Target, a DUF4440 domain-containing protein from Serratia (possibly one domain of it): MLTVGYKKVIVMLLFTVMGSAHAVEELNSTRSGFGQAMAARDVEGIAQFFDEEGILVKQDGSLAKGRTEVKEGFREILADKNRRVRSVPDSSTTVQNGDIILRSGRWQLIDINGKVHEEWFASEVFRKNAQGKWVYLIDSPYNKLPN
Starting binder, a nanobody: EVQLVESGGGLVQPGGSLRLSCAASGRTSDNYMMAWFRQAPGQEREFVAGILVRLGVTLYADSVRGRFTNSRDNSKNTLYLQMNSLRAEDTAVYYCAAMPIEKLGGLTRPENYDYWGQGTLVTVSS

Residues are numbered sequentially along each chain as shown, not by an antibody scheme. The target's site is mostly a sheet surface. Ile55, Val57, Leu63, Ile100, Leu102, Leu137 and Ile138 make it greasy, while Lys65, Asn97, Ser123, Arg127 and Ser140 add polar and charged points. Loops holding Asp51, Glu53 and Asn143 border it.

The starting binder covers this surface mainly with CDR2 and CDR3. In CDR2, Leu52, Leu55, Val57 and Leu59 lie against the greasy strands, and Arg54 sits close to the target's Lys65, a like charge. In CDR3, Ile101, Leu104 and Leu107 do similar work. CDR1 contributes Asn31, next to the target's Leu63.

Nothing here was measured in a laboratory: the structures and the effects on binding are all computational predictions, and whether any of these designs really binds is unknown. In each trial, "the parent" is the best design so far.

Trial 1. Gly105 is in the binder's CDR3. It has no side chain to offer, but its backbone hydrogen-bonds to the target's Ser123. Does G105K compromise recognition of the target?

Result: No, predicted recognition improves, and by a large margin. G105K is carried forward. Lys105 itself makes only slight contact with the target's Ser123 and Asn143. The clearer gains are elsewhere: the binder's Tyr60 (through its backbone) and Arg65 each now hydrogen-bond to the target's Asn97. The contacts at position 105 do not by themselves explain so large a gain.

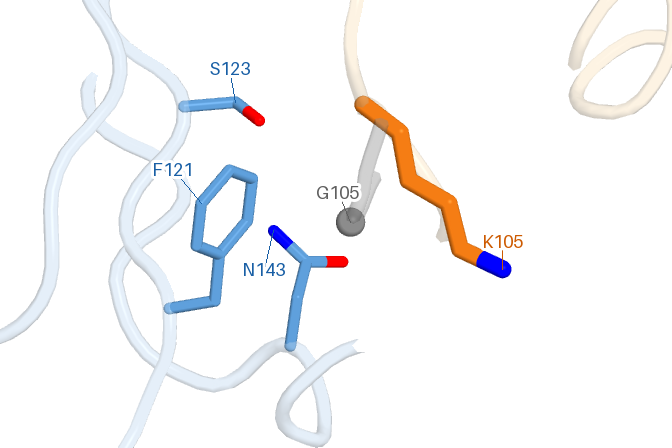
Close-up of G105K, with the old side chain gray, the new one orange and the target's Phe121, Ser123 and Asn143 blue. In every panel, a dashed line is a polar contact in that particular model; only those that persist from model to model count as bonds in the text.

Trial 2. Leu59, in CDR2, rests against the target's Asn97 and Leu102. Does L59F leave binding intact?

Result: No, it is predicted to impair binding, and the parent stays. Phe59 keeps both contacts and adds Ile100, while the binder's Lys105 and Arg109 reach the target's Asn147. In exchange, the binder's Leu55 loses Ile138 and Glu102 loses Leu63. The bulkier ring may fit here only at its neighbors' expense.

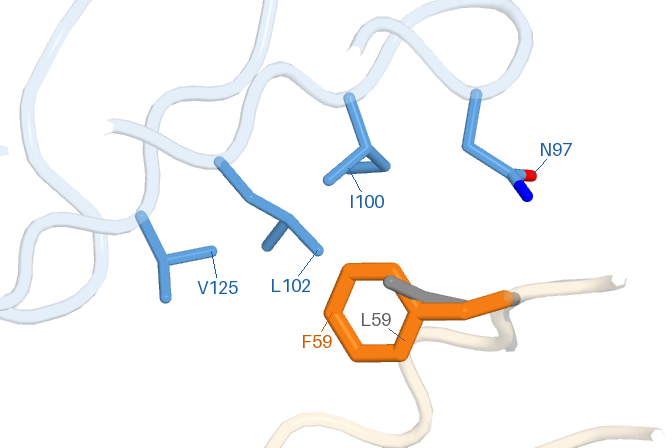
Close-up of L59F, with the target's Asn97, Ile100, Leu102 and Val125.

Trial 3. Leu107, in CDR3, sits against the target's Leu102. What happens to binding if we go with L107E?

Result: It gets much weaker, according to the prediction, so the parent is kept. The modelling no longer settles on a trustworthy placement of the binder, so there are no new contacts to read. A likely reason is that glutamate brings a negative charge to a spot where leucine met leucine.

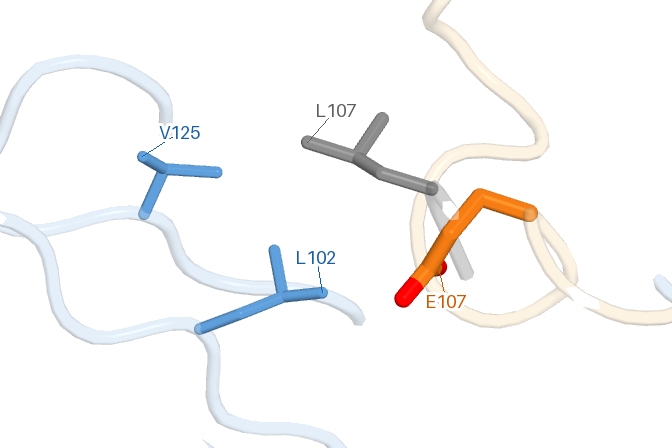
Close-up of L107E, with the target's Leu102 and Val125.

Trial 4. Glu102, in CDR3, lies along the target's Gly61 and Leu63. Evaluate E102L: better binder, worse binder, or equivalent?

Result: Worse binder, by a wide margin in the predictions; the parent is unchanged. Again no reliable placement emerges. Leucine might have seemed the natural partner for Leu63, and the contacts do not explain why it fails. A greasy neighbor is evidently not enough to predict that a greasy side chain will do well.

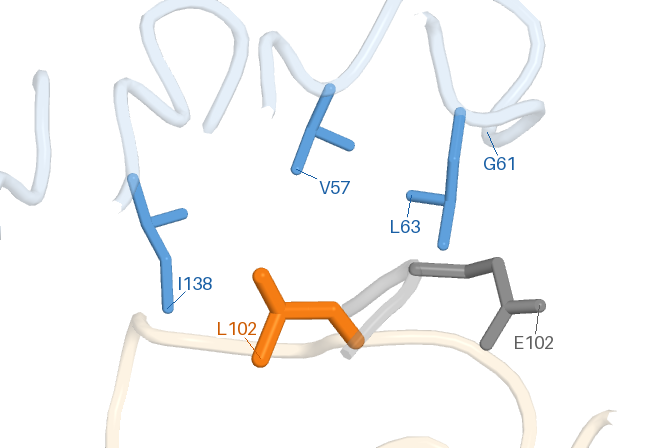
Close-up of E102L, with the target's Val57, Gly61, Leu63 and Ile138.

Trial 5. Lys105, which entered in the first trial, makes slight contact with the target's Ser123 and Asn143. Would K105H likely compromise the hold of the binder on the target?

Result: Yes, the predicted hold is far weaker, and Lys105 stays. Locally, His105 looks busier: it lies against the target's Phe121 and Asn143 and hydrogen-bonds to Asn143. But the binder's Glu102 loses both Gly61 and Leu63, and the backbone of Leu104 loses its hydrogen bond to Ser140. Those losses may outweigh the local gain.

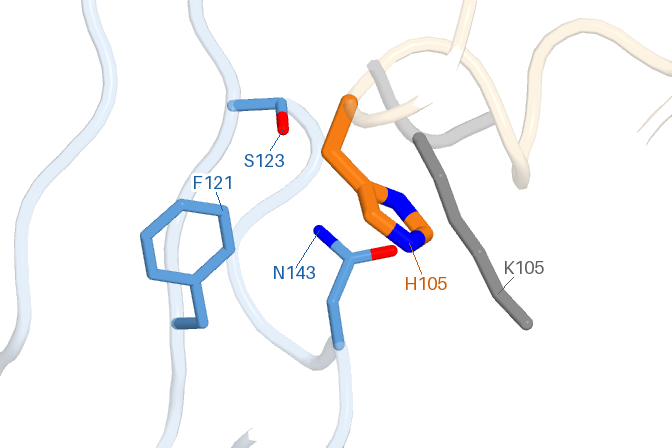
Close-up of K105H, with the target's Phe121, Ser123 and Asn143.

Trial 6. Leu55, in CDR2, now touches the target's Leu137 and Ile138. Does L55I compromise recognition of the target?

Result: Yes, recognition is predicted to be compromised, and the parent stands. Ile55 keeps no steady contact with the target, and the whole binder shifts. The binder's Ile101 loses Ile138, Glu102 loses Leu63, and Leu104 loses its backbone hydrogen bond to Ser140. Isoleucine is as greasy as leucine, so the difference probably lies in its shape.

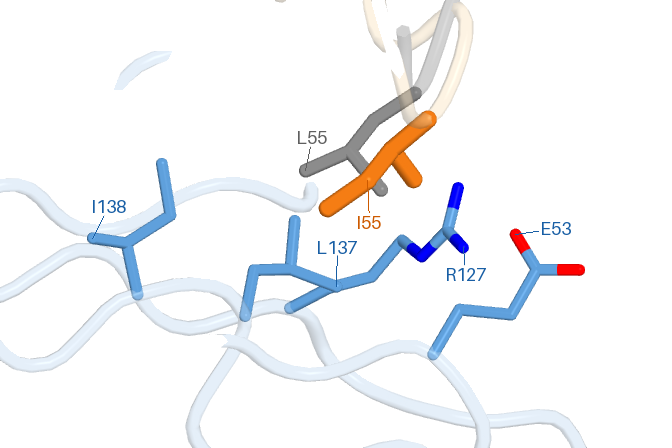
Close-up of L55I, with the target's Glu53, Arg127, Leu137 and Ile138.

Trial 7. Back at Lys105, with its light touch on Ser123 and Asn143, does K105S leave binding intact?

Result: No, binding is predicted to suffer, and lysine remains. Ser105 sits against the target's Leu145. The binder's Ile101 gains Ile55, and the backbone of Leu104 gains a hydrogen bond to Ser123. Against that, Glu102 loses Leu63 and Leu104 no longer lies against Ser140. Serine gives up both the length and the charge of lysine, which may matter here.

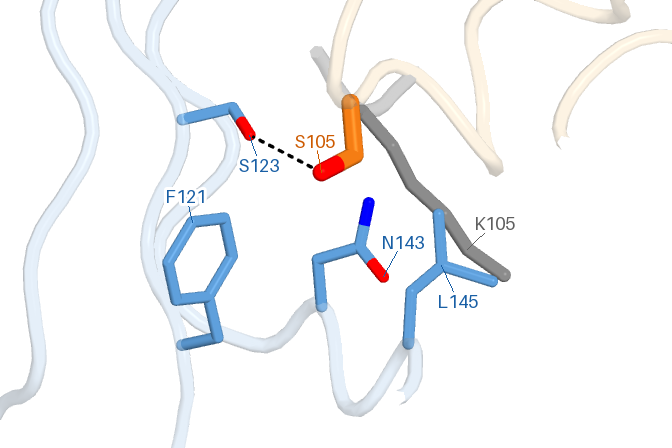
Close-up of K105S, with the target's Phe121, Ser123, Asn143 and Leu145.

Trial 8. The same lysine, in the same parent, can be exchanged for a greasy residue. What happens to binding if we go with K105L?

Result: It is predicted to become much weaker; the parent is retained. The binder shifts, and Leu105 ends up against the target's Leu102, Ser104 and Ser123. New contacts appear, including a salt bridge from the binder's Asp30 to the target's Lys65, yet Leu59 loses Leu102 and Glu102 loses both Gly61 and Leu63. Removing the charge and adding grease seems to favor a different, poorer placement.

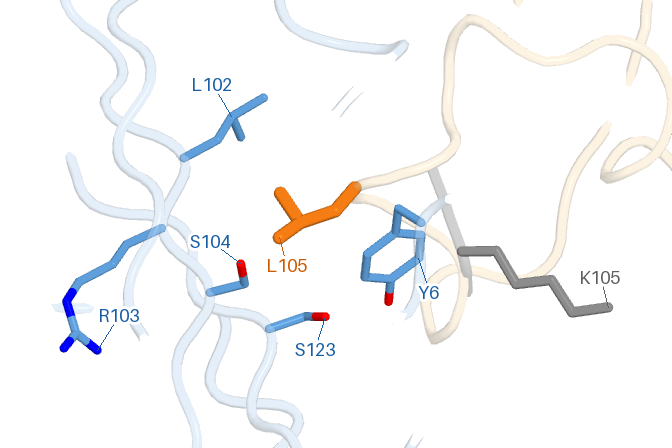
Close-up of K105L, the old binder laid onto the new pose, with the target's Tyr6, Leu102, Arg103, Ser104 and Ser123.

Trial 9. One more substitution at Lys105 reverses the charge. Evaluate K105D: better binder, worse binder, or equivalent?

Result: Worse binder, as predicted, and the parent holds. Asp105 lies against the target's Phe121 and Asn143, and the backbone of the binder's Leu104 gains a hydrogen bond to Ser123. Glu102 loses Leu63, as it does with histidine, serine and leucine at 105. The wrong charge may contribute, but it cannot be the whole story, since serine and leucine fall short too.

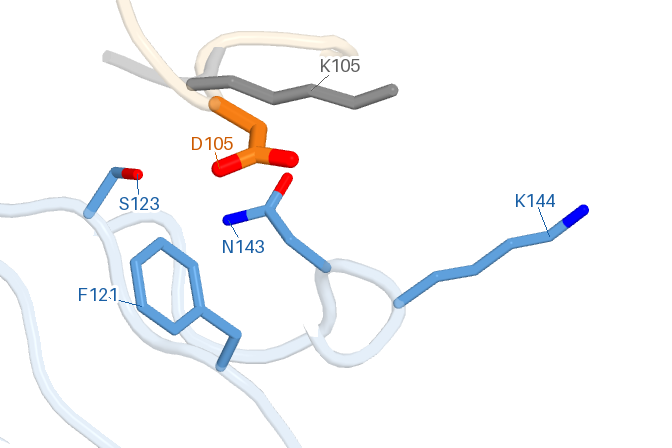
Close-up of K105D, with the target's Phe121, Ser123, Asn143 and Lys144.

Trial 10. Asn31, in CDR1, rests on the target's Leu63. Would N31I likely compromise the hold of the binder on the target?

Result: Yes, the hold is expected to be far weaker, and Asn31 is kept. The modelling gives no dependable placement. Isoleucine should suit Leu63 on greasiness alone, so the contacts leave this result unexplained; losing a polar side chain at this edge may be part of it.

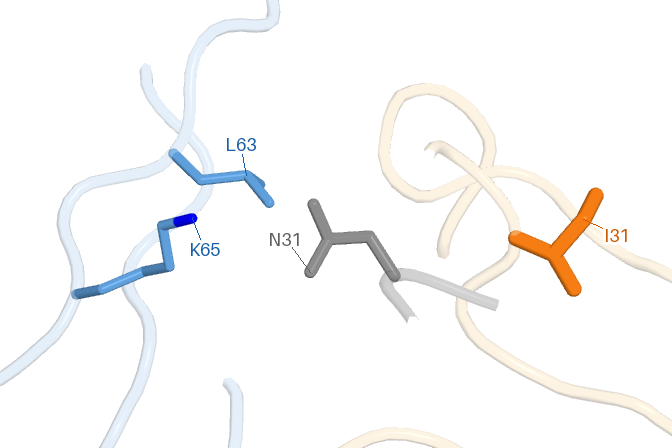
Close-up of N31I, the variant laid onto the earlier design's pose, with the target's Leu63 and Lys65.

Trial 11. Ile101, in CDR3, fits against the target's Leu63 and Ile138. Does I101L compromise recognition of the target?

Result: No, predicted recognition improves, and I101L joins the parent. Leu101 meets the same two residues, and the binder's Arg109 now also reaches the target's Asn147. The two side chains are equal in size and greasiness, so the gain may come from leucine's different branching.

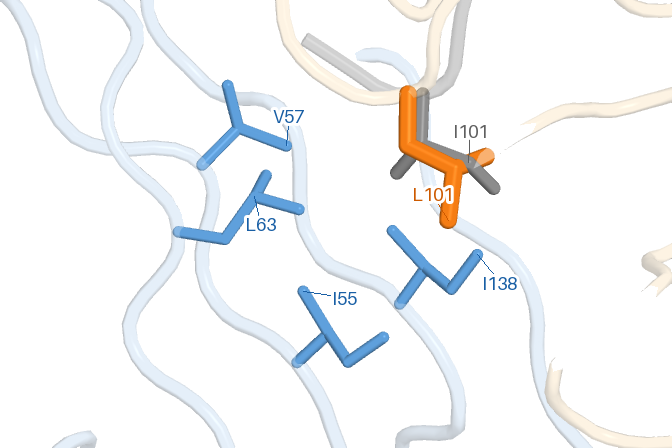
Close-up of I101L, with the target's Ile55, Val57, Leu63 and Ile138.

Trial 12. Leu59 still sits against the target's Asn97 and Leu102. Does L59M leave binding intact?

Result: No, the predictions have it impairing binding, so the parent does not change. Met59 touches the same two residues, but the binder's Leu55 loses Ile138. Methionine is greasy but more flexible, which may make it a less settled partner than leucine.

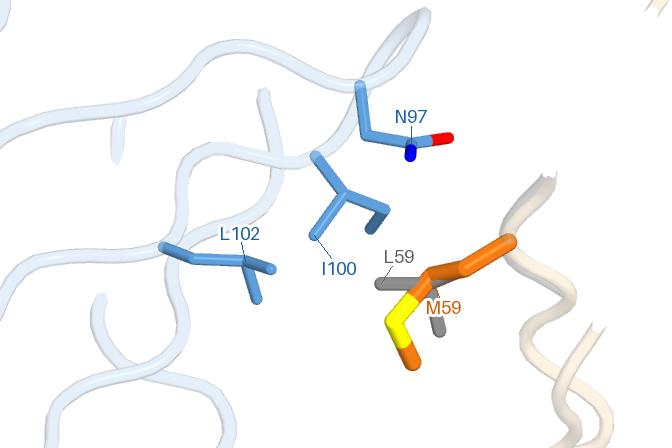
Close-up of L59M, with the target's Asn97, Ile100 and Leu102.

Trial 13. Leu55 touches the target's Leu137 and Ile138. What happens to binding if we go with L55F?

Result: It improves, by prediction, and L55F is carried forward. Phe55 keeps both contacts and extends to the target's Glu53, Gly54 and Ile55. Beside it, the binder's Arg54 now forms a salt bridge with Glu53 and a hydrogen bond to that residue's backbone. Arg109 loses Asn147. The larger aromatic side chain probably helps by covering more of the surface.

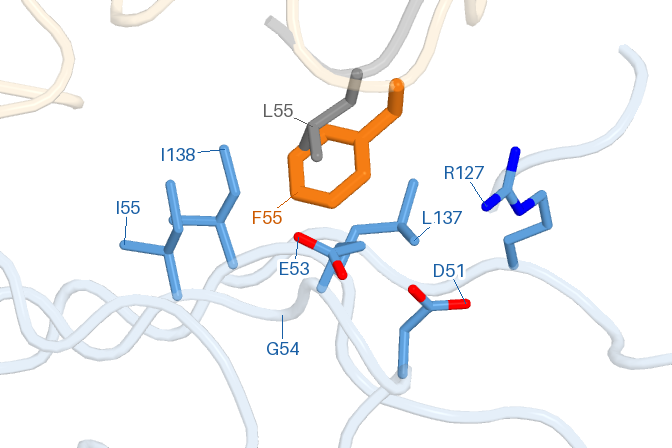
Close-up of L55F, with the target's Asp51, Glu53, Gly54, Ile55, Arg127, Leu137 and Ile138.

Trial 14. In this new parent, Leu59 touches the target's Asn97, Ile100 and Leu102. Evaluate L59K: better binder, worse binder, or equivalent?

Result: Worse binder, and predicted to be so by a large margin; Leu59 stays. The binder takes up a different placement, in which Lys59 lies against the target's Leu145 and hydrogen-bonds to Asn147. A positive charge is probably a poor match for the greasy spot that leucine filled.

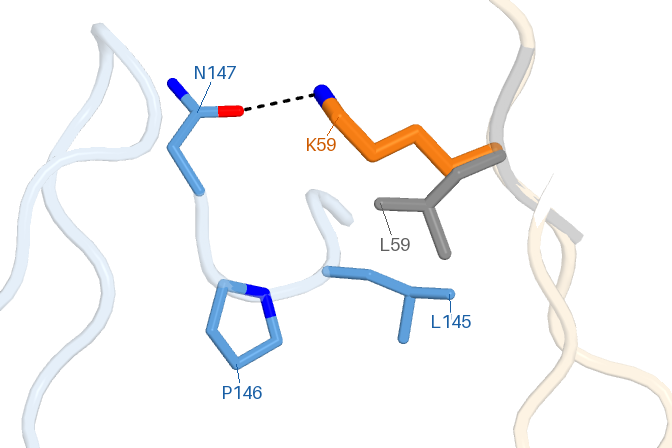
Close-up of L59K, the old binder laid onto the new pose, with the target's Leu145, Pro146 and Asn147.

Trial 15. Phe55 now spans the target's Glu53, Gly54, Ile55, Leu137 and Ile138. Would F55I likely compromise the hold of the binder on the target?

Result: Yes, the computed hold is far weaker, and Phe55 remains. The binder settles elsewhere, with Ile55 against the target's Leu102 and Ser123 and its backbone hydrogen-bonded to Ser123. Isoleucine is smaller and lacks the ring, so it probably cannot cover what phenylalanine covered.

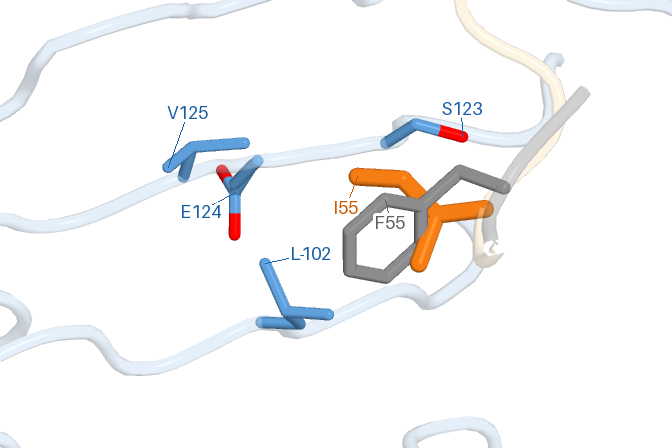
Close-up of F55I, the old binder laid onto the new pose, with the target's Leu102, Ser123, Glu124 and Val125.

Trial 16. Lys103, in CDR3, makes only glancing contact with the target's Asn143. Does K103R compromise recognition of the target?

Result: No, recognition is predicted to be about the same, and the parent keeps its lysine. Arg103 has no steady contact with the target, though the binder's Asn31 gains a hydrogen bond to Lys65. Both side chains carry a positive charge and neither leans on the target, which fits the small effect.

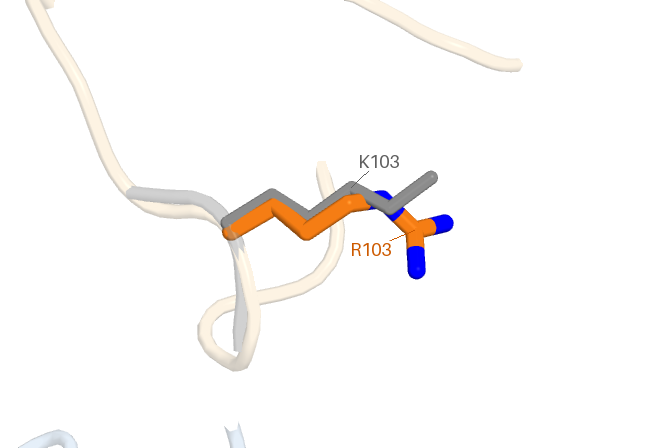
Close-up of K103R, where no target residue is close enough to be drawn.

Trial 17. Leu104, in CDR3, lies against the target's Ile138 and Ser140, and its backbone hydrogen-bonds to Ser140 and Asn143. Does L104K leave binding intact?

Result: No, binding is predicted to be badly impaired, and the parent stands. No trustworthy placement is found. Lysine would put a charge where leucine met Ile138, a likely reason for the loss.

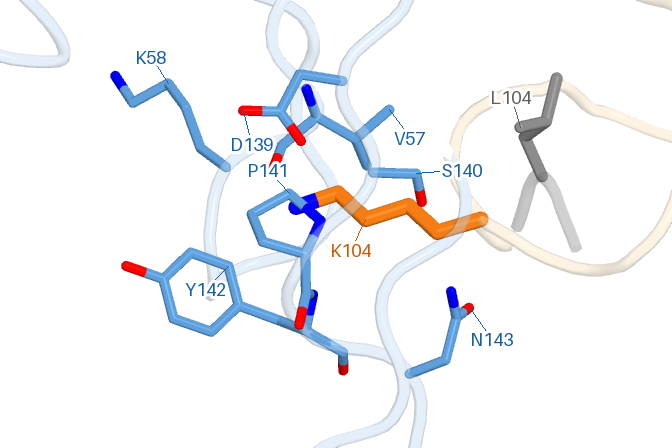
Close-up of L104K, the variant laid onto the earlier design's pose, with the target's Val57, Lys58, Asp139, Ser140, Pro141, Tyr142 and Asn143.

The overall best design is therefore the starting binder with G105K, I101L and L55F, predicted to bind far better than the start: EVQLVESGGGLVQPGGSLRLSCAASGRTSDNYMMAWFRQAPGQEREFVAGILVRFGVTLYADSVRGRFTNSRDNSKNTLYLQMNSLRAEDTAVYYCAAMPLEKLKGLTRPENYDYWGQGTLVTVSS

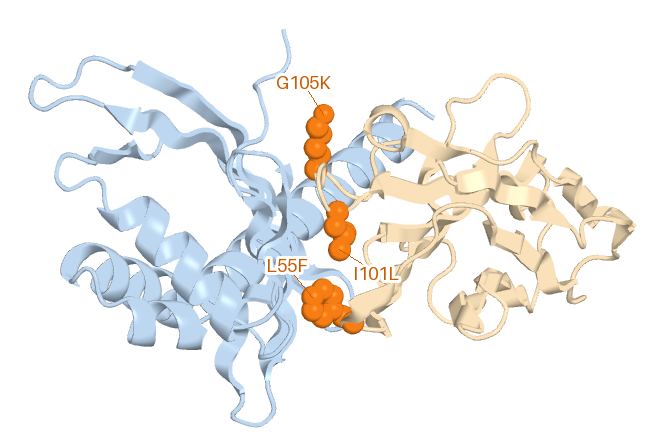
The whole final complex, with the target pale blue, the binder pale orange and the side chains that differ from the start shown as orange spheres.

What does this target want from a binder? The predictions favor greasy side chains of the right shape across the strands. At 55, phenylalanine does better than leucine, and isoleucine does worse than either parent residue it replaced. At 59, leucine is preferred to phenylalanine, methionine and lysine, so extra size helps at one CDR2 position and not at the other. Leucine is also favored at 101 over isoleucine, at 104 over lysine and at 107 over glutamate. Charges at 59, 104 and 107 are best avoided.

Polar residues matter too. The predictions favor keeping Asn31 and Glu102 beside the target's Leu63; a greasy replacement at either is costly, for reasons the contacts do not show. Lysine is favored at 105 over glycine, histidine, serine, leucine and aspartate, although it touches little itself. All four replacements for Lys105 cost Glu102 its contact with Leu63, so side chains here are better judged by the whole interface than by their own contacts. Position 103 accepts lysine or arginine about equally.

Arg54 was never varied. In the final model it pairs with the target's Glu53 while still sitting near Lys65, so a positive charge looks reasonable there, but that remains untested even by prediction.